Biochemist: The target is the glycine cleavage system H protein from Gloeobacter violaceus: MALEYPEELKYLDSHEYLRVEGDTVVVGVTSYAVDQLGDIVFVSLPEEGDRINRGDSFGSIESVKAVEELYAPLSGTVLSVNTVAVEDPALIGSDPYGDGWLIKVRLADPADELGETMTAEEYRERVEG

The starting nanobody, numbered sequentially along its chain, is: EVQLVESGGGLVQAGGSLRLSCAASGFGNNYAVMDWYRQAPGKQRVVVASIFKRGTTEYSNSVKGRFTISRDNAKNTVYLQMNSLKPEDTAVYYCAAILRLRPGEEKTYWGQGTQVTVSS

The two are predicted to dock like this:
């Protein structure tokens, strides 16, 4: 089955995506990351109110094959954590762009906090090219 | 019914101070963040200060160091202390609350706004 890369999202080399919703950004892992990880069994995420800094790890994701760091695509304060996905990490694998989101981050100044990201086309070329 | 009622706006000279209040009702402990936004004439509404349920605060660069957001849980009221006011701070100030209705579902509620006018 071909992997999908929704056009409305922005992407990182470390295989996180962002969905920008005004001054809130939803962060998760791409279908490519899920494919590479296999069965996801554990995720470690920050707490609501935690400050994260662009380029730093905000958590980790563990599969039967590997443990990988999750990297912050932006600086901001954690608004929400997907506790459903923490309780059932398989959700991240089955619906990474929907119910498998990881954190939502509030930006005080979205233009200043978003770094360089890739479009879906650029990301697909990077991981499948 | 969720209600947010702002007060404390008015006319003040540059360099002065004002304290805005936002009295909140109609929700308990299910909020994620409470914000102050402002909308200057001819501009879009932008966030200037936020206070998260756990106490973390955030400020826009334009007000950092001059404005302080705080919350009094006993009174269910959020405050914005505005010091060293400048004419460019002139705006309608809105209180907002983001409530967590269920996991992953947030909704923003707005107050009616209070006018702040800073004269030269």
């Amino acid at each position: 089955m071909a992997l999908e890369y929704p056009e409305e999202l922005k992407y990182l080399d470390s295989h996180e995506y962002l969905r920008v919703e005004g001054d809130t950004v939803v962060v998760g892992v791409t279908s490519y990351a899920v494919d590479q990880l296999g069965d996801i069994v554990f995720v470690s995420l920050p707490e609501e109110g935690d400050r994260i800094n662009r380029g730093d790890s905000f958590g980790s994701i563990e599969s039967v094959k590997a443990v990988e760091e999750l990297y912050a695509p932006l600086s901001g304060t954690v608004l929400s954590v997907n506790t459903v996905a923490v309780e059932d990490p398989a959700l991240i694998g089955s619906d990474p762009y929907g119910d498998g989101w990881l954190i939502k981050v509030r930006l005080a100044d979205p233009a200043d906090e978003l770094g360089e990201t890739m479009t879906a086309e650029e990301y697909r070329e990077r991981v499948e090219g | 019914e969720v209600q947010l009622v702002e007060s404390g706006g008015g006319l003040v000279q540059a360099g002065g101070s004002l304290r805005l209040s936002c009295a909140a009702s109609g929700f308990g402990n299910n909020y994620a963040v409470m914000d102050w936004y402002r909308q200057a004439p001819g501009k879009q509404r932008v966030v200037v200060a936020s206070i998260f349920k756990r106490g973390t605060t955030e400020y826009s660069n334009s007000v950092k160091g001059r404005f302080t957001i705080s919350r009094d849980n006993a009174k269910n009221t959020v405050y914005l202390q505005m010091n060293s006011l400048k004419p460019e701070d002139t705006a309608v100030y809105y209180c907002a609350a983001i409530l967590r209705l269920r996991p992953g579902e947030e909704k923003t509620y707005w107050g009616q706004g209070t006018q702040v006018t800073v004269s030269s």

Structural biologist: All the structures and binding effects here come from computation rather than measurement.

Biochemist: The first trial edits A32 in the binder's CDR1, whose contacts are unknown because the starting design has no reliable pose. If we make A32L, do we lose affinity?

Structural biologist: No, predicted affinity rises greatly, and this variant becomes the parent sequence. L32 rests against the target's L79, so the longer hydrophobic side chain probably reaches a surface that alanine cannot.

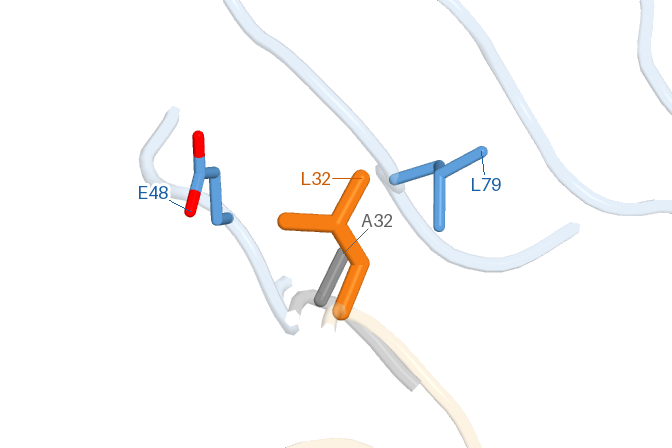
A32L is shown with the old side chain in gray, the new one in orange, and target residues E48 and L79 in blue. Only one of the repeated predictions is pictured each time, with dashes for its possible hydrogen bonds; only those that persist from model to model count as bonds in the text.

Biochemist: In CDR3, the binder's P103 makes no consistent contact with the target. Would you keep the P103V variant or drop it?

Structural biologist: Keep it; modelled binding improves, so it joins the parent sequence. V103 meets V84 in a target helix, although binder Y37 stops packing against target D23. The new hydrophobic pairing likely outweighs that loss.

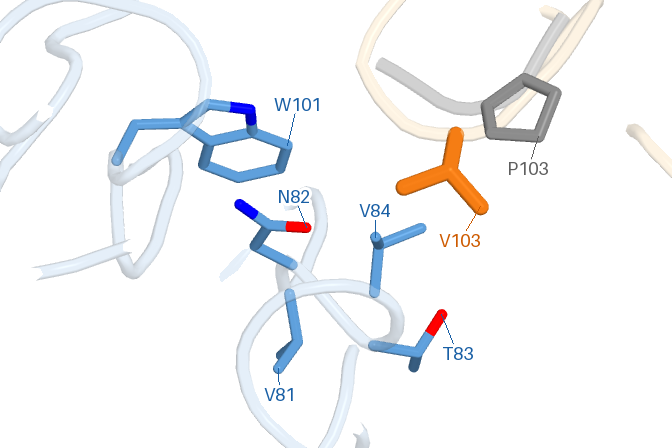
P103V is shown with target residues V81, N82, T83, V84 and W101.

Biochemist: The binder's E58, in CDR2, forms a salt bridge with target R51 and hydrogen-bonds to and packs against T77. Its E106, in CDR3, hydrogen-bonds to target S80 and lies against K104 in a salt bridge. Say what E58W with E106Y does to the interaction.

Structural biologist: The pair greatly loosens the predicted interaction, so the parent sequence stays. No reliable pose remains. Replacing two charge partners with bulky rings could explain this, but neither edit can be blamed alone.

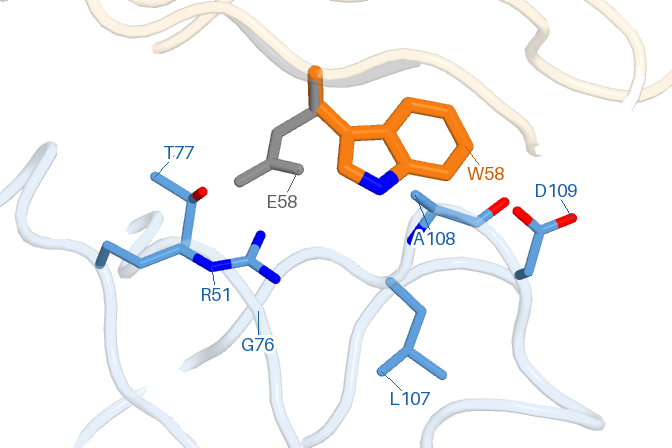
E58W is laid onto the earlier design's pose, near target residues R51, T77 and A108.

Biochemist: Binder L32 touches target L79, and binder G104, in CDR3, makes a backbone hydrogen bond to target K104. Verdict on L32Y with G104E?

Structural biologist: Strongly detrimental in the prediction, and neither is kept. The binder cannot be placed with confidence. Tyrosine may crowd L79, or the loop may need glycine's flexibility; this trial cannot separate the two.

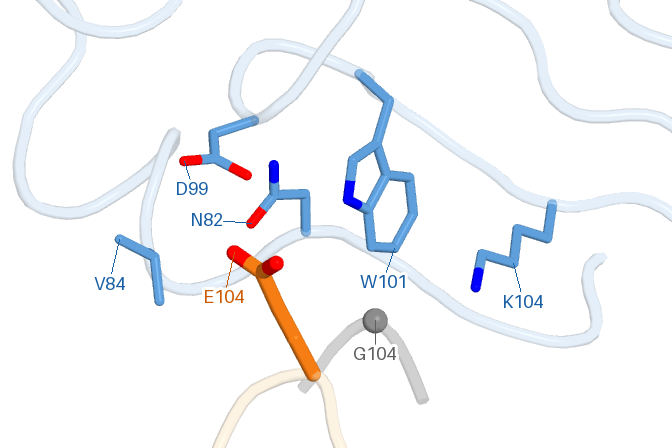
G104E is shown with target residues N82, V84, D99, W101 and K104.

Biochemist: In CDR2, binder R54 forms salt bridges with target E47 and D50 and a hydrogen bond to the backbone of E48. If we make R54Y, do we lose affinity?

Structural biologist: Yes, computed affinity falls sharply, so the edit is dropped. Y54 merely leans on target E48. A neutral ring presumably cannot replace a positive charge on this acidic patch.

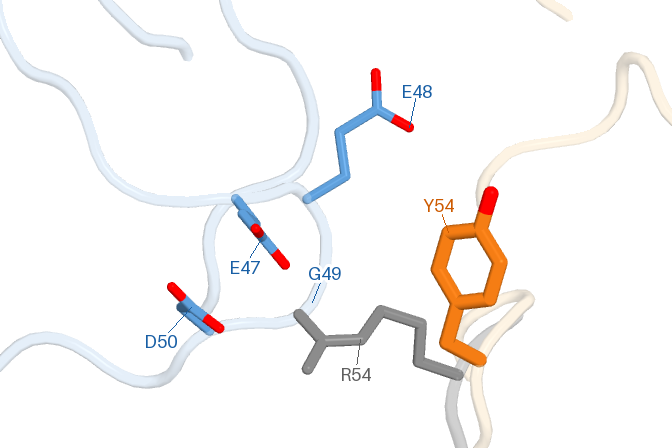
R54Y is shown with target residues E47, E48, G49 and D50.

Biochemist: The binder's R54 still has those bridges, then, while its I98, in CDR3, only grazes target L79 and R106. Would you keep a variant with R54K and I98V or drop it?

Structural biologist: Keep it; predicted binding improves, and both edits enter the parent sequence. K54 retains both salt bridges, and it and binder F52 now pack against target G49. V98 just brushes target R106. Lysine may allow a closer fit while preserving the charge, though either edit could supply the gain.

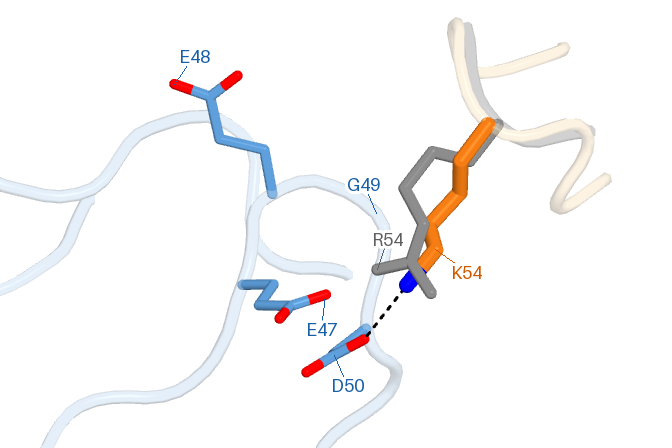
R54K is shown with target residues E47, E48, G49 and D50.

Biochemist: Binder D35, in CDR1, forms a salt bridge with target R106, and binder G104 has its backbone bond to target K104. Say what D35W with G104Q does to the interaction.

Structural biologist: The modelled interaction becomes much looser, so both are discarded. There is no dependable pose to inspect. Losing the bridge could matter, as could adding a side chain at the glycine position.

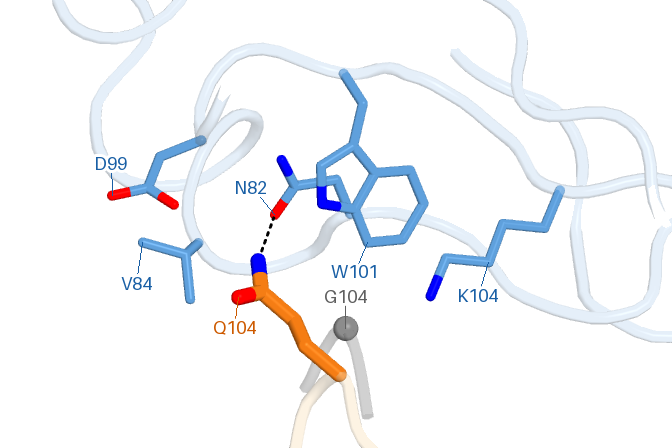
G104Q is shown with target residues N82, V84, D99, W101 and K104.

Biochemist: Binder E106 has its hydrogen bond to target S80, plus packing and a salt bridge with K104. Verdict on E106Q alone?

Structural biologist: Highly detrimental to predicted binding, so glutamate stays. The variant has no convincing placement on the target. Glutamine is nearly the same size and can still hydrogen-bond, which points to the negative charge as the important feature.

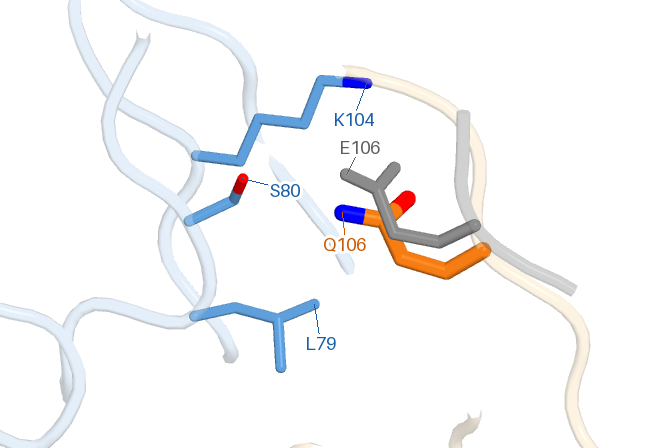
E106Q is shown with target residues L79, S80 and K104.

Biochemist: Binder L32 sits against target L79. If we make L32I, do we lose affinity?

Structural biologist: No, expected affinity is about the same, and the parent sequence keeps leucine. I32 touches target E48 as well as L79, while binder V33 loses its L79 contact. Those changes may roughly cancel.

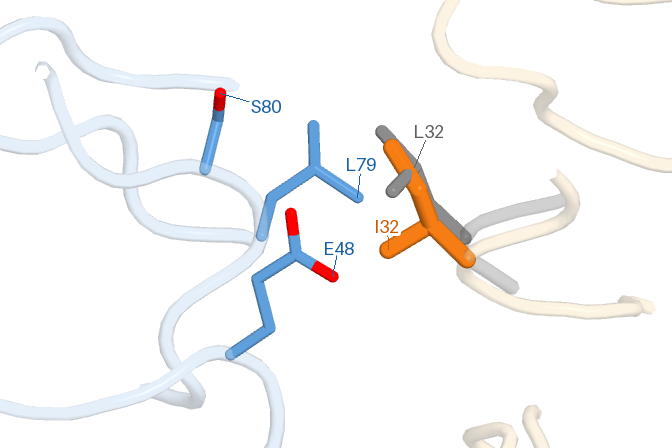
L32I is shown with target residues E48, L79 and S80.

Biochemist: Binder E58 lies against target R51 and T77, with a salt bridge to the first and a hydrogen bond to the second. Would you keep the E58S variant or drop it?

Structural biologist: Keep it; computed binding improves, making this the parent sequence. S58 only skims target T77 and A108, and the bridge and hydrogen bond are gone. The contacts don't explain the gain.

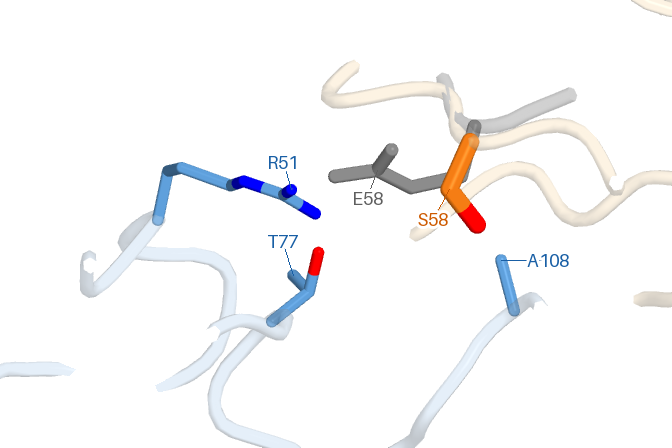
E58S is shown with target residues R51, T77 and A108.

Biochemist: In CDR3, binder R100 forms a salt bridge with target E48. Say what R100P does to the interaction.

Structural biologist: Nothing notable; the predicted interaction holds, and the parent sequence is unchanged. P100 has no lasting target contact, and binder V47 loses its packing against target A108. Perhaps the bridge contributes little, or proline compensates by stiffening the loop.

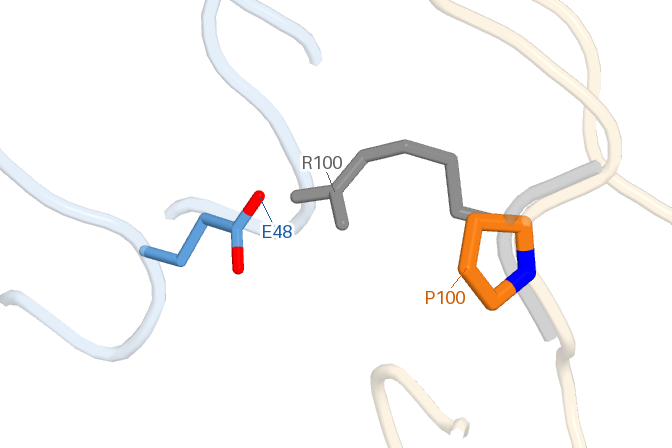
R100P is shown with target residue E48.

Biochemist: Binder E106 still engages target S80 and K104. Verdict on E106D?

Structural biologist: Detrimental in the model, so it is not carried forward. D106 keeps the hydrogen bond and salt bridge but no longer packs against K104, and binder T56 loses its packing with target T77. Alongside the larger loss with glutamine, this suggests that charge matters most and reach also counts.

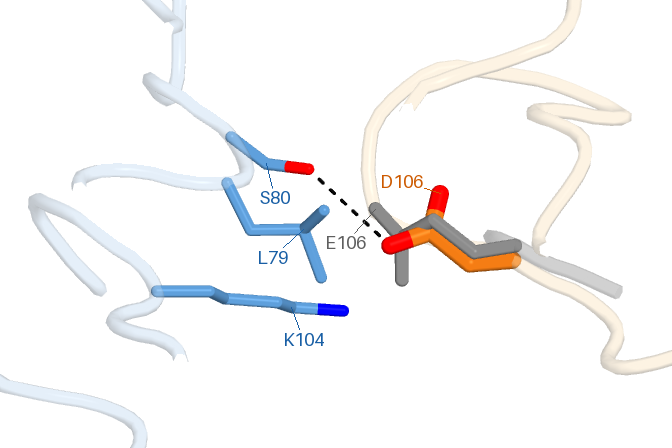
E106D is shown with target residues L79, S80 and K104.

Biochemist: Binder K54 bridges to target E47 and D50 and rests on G49. If we make K54Y, do we lose affinity?

Structural biologist: Yes, predicted affinity drops steeply, so lysine stays. Y54 makes only glancing contact with target E48. As when tyrosine replaces arginine, both salt bridges disappear, supporting the idea that this position needs a positive charge.

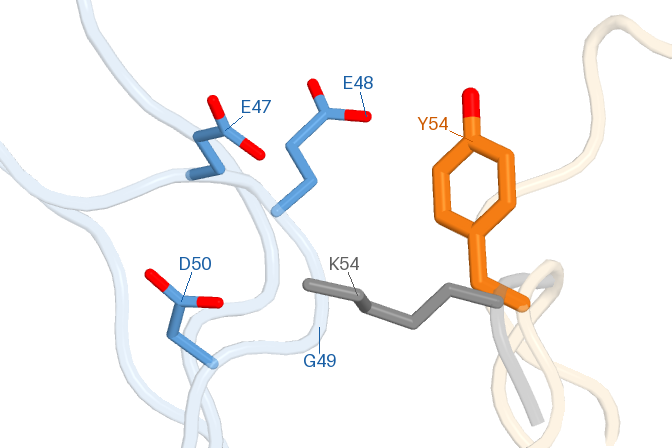
K54Y is shown with target residues E47, E48, G49 and D50.

Biochemist: In CDR2, binder F52 lies across T77, L79 and R106 on the target's strands. Would you keep the F52H variant or drop it?

Structural biologist: Drop it; modelled binding suffers badly. H52 touches target E48 and G49 instead. Binder K54 trades its G49 contact and D50 bridge for packing on E48 and a hydrogen bond to that residue's backbone, and binder N61 stops packing against target D109. The smaller, more polar ring probably suits the strand surface poorly, unsettling its neighbors.

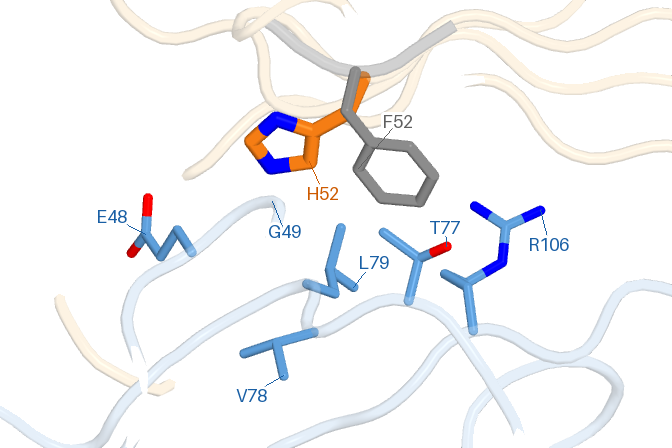
F52H is shown with target residues E48, G49, T77, L79 and R106.

Biochemist: With E58S now in the parent sequence, binder L32 still contacts target L79. Say what L32I does to the interaction here.

Structural biologist: Nothing notable; the computed interaction holds, and leucine remains. I32 also contacts L79, although packing is lost between binder F52 and target R106, and between binder T56 and target T77. Either aliphatic side chain seems adequate.

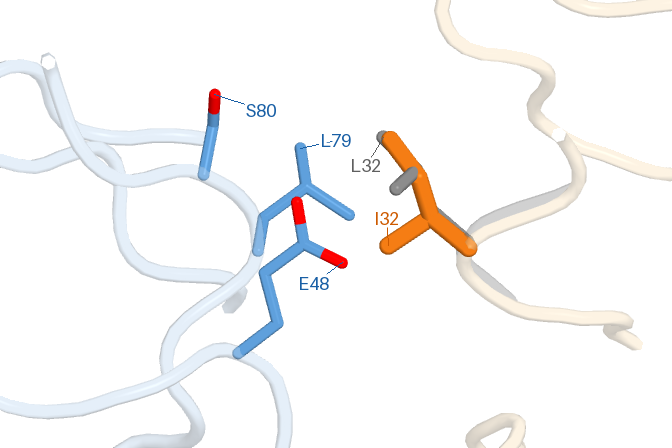
L32I is shown with target residues E48, L79 and S80.

Biochemist: Which design comes out best overall?

Structural biologist: The one carrying A32L, R54K, E58S, I98V and P103V, which has a confidently modelled interface and is predicted to bind far better than the start: EVQLVESGGGLVQAGGSLRLSCAASGFGNNYLVMDWYRQAPGKQRVVVASIFKKGTTSYSNSVKGRFTISRDNAKNTVYLQMNSLKPEDTAVYYCAAVLRLRVGEEKTYWGQGTQVTVSS

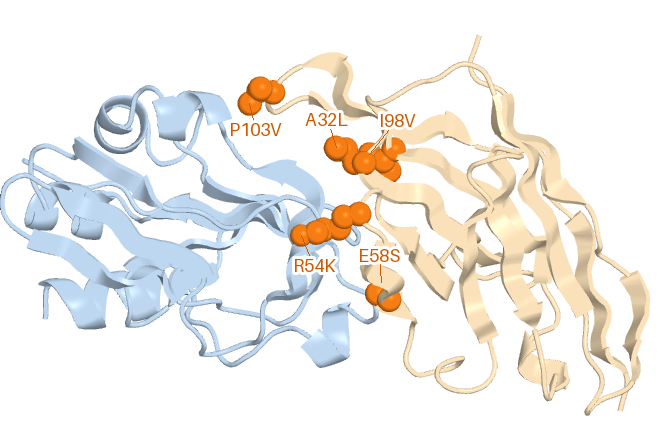
The whole final complex is shown with the target in pale blue, the binder in pale orange, and side chains that differ from the start as orange spheres.

Biochemist: What does this target want from a binder?

Structural biologist: The predictions favor hydrophobic packing surrounded by matched charges. Target L79 is covered by the binder's V33, F52 and a leucine or isoleucine at 32, while binder V103 meets target V84. Binder position 54 favors a positive side chain for target E47 and D50, and position 106 a negative one, preferably glutamate, for target S80 and K104.

Binder D35 pairs with target R106, and binder G104 bonds through its backbone to target K104. Both look worth preserving, though the evidence comes only from paired edits. The binder's framework adds untested hydrogen bonds, from Y37 to target D23 and from N61 to target D109 and D112.

Not every salt bridge appears necessary, since binder position 58 does better with serine and 100 tolerates proline. What the predictions disfavor in the binder is tyrosine in place of the positive charge at 54, a neutral or shortened side chain at 106, and histidine in place of phenylalanine at 52.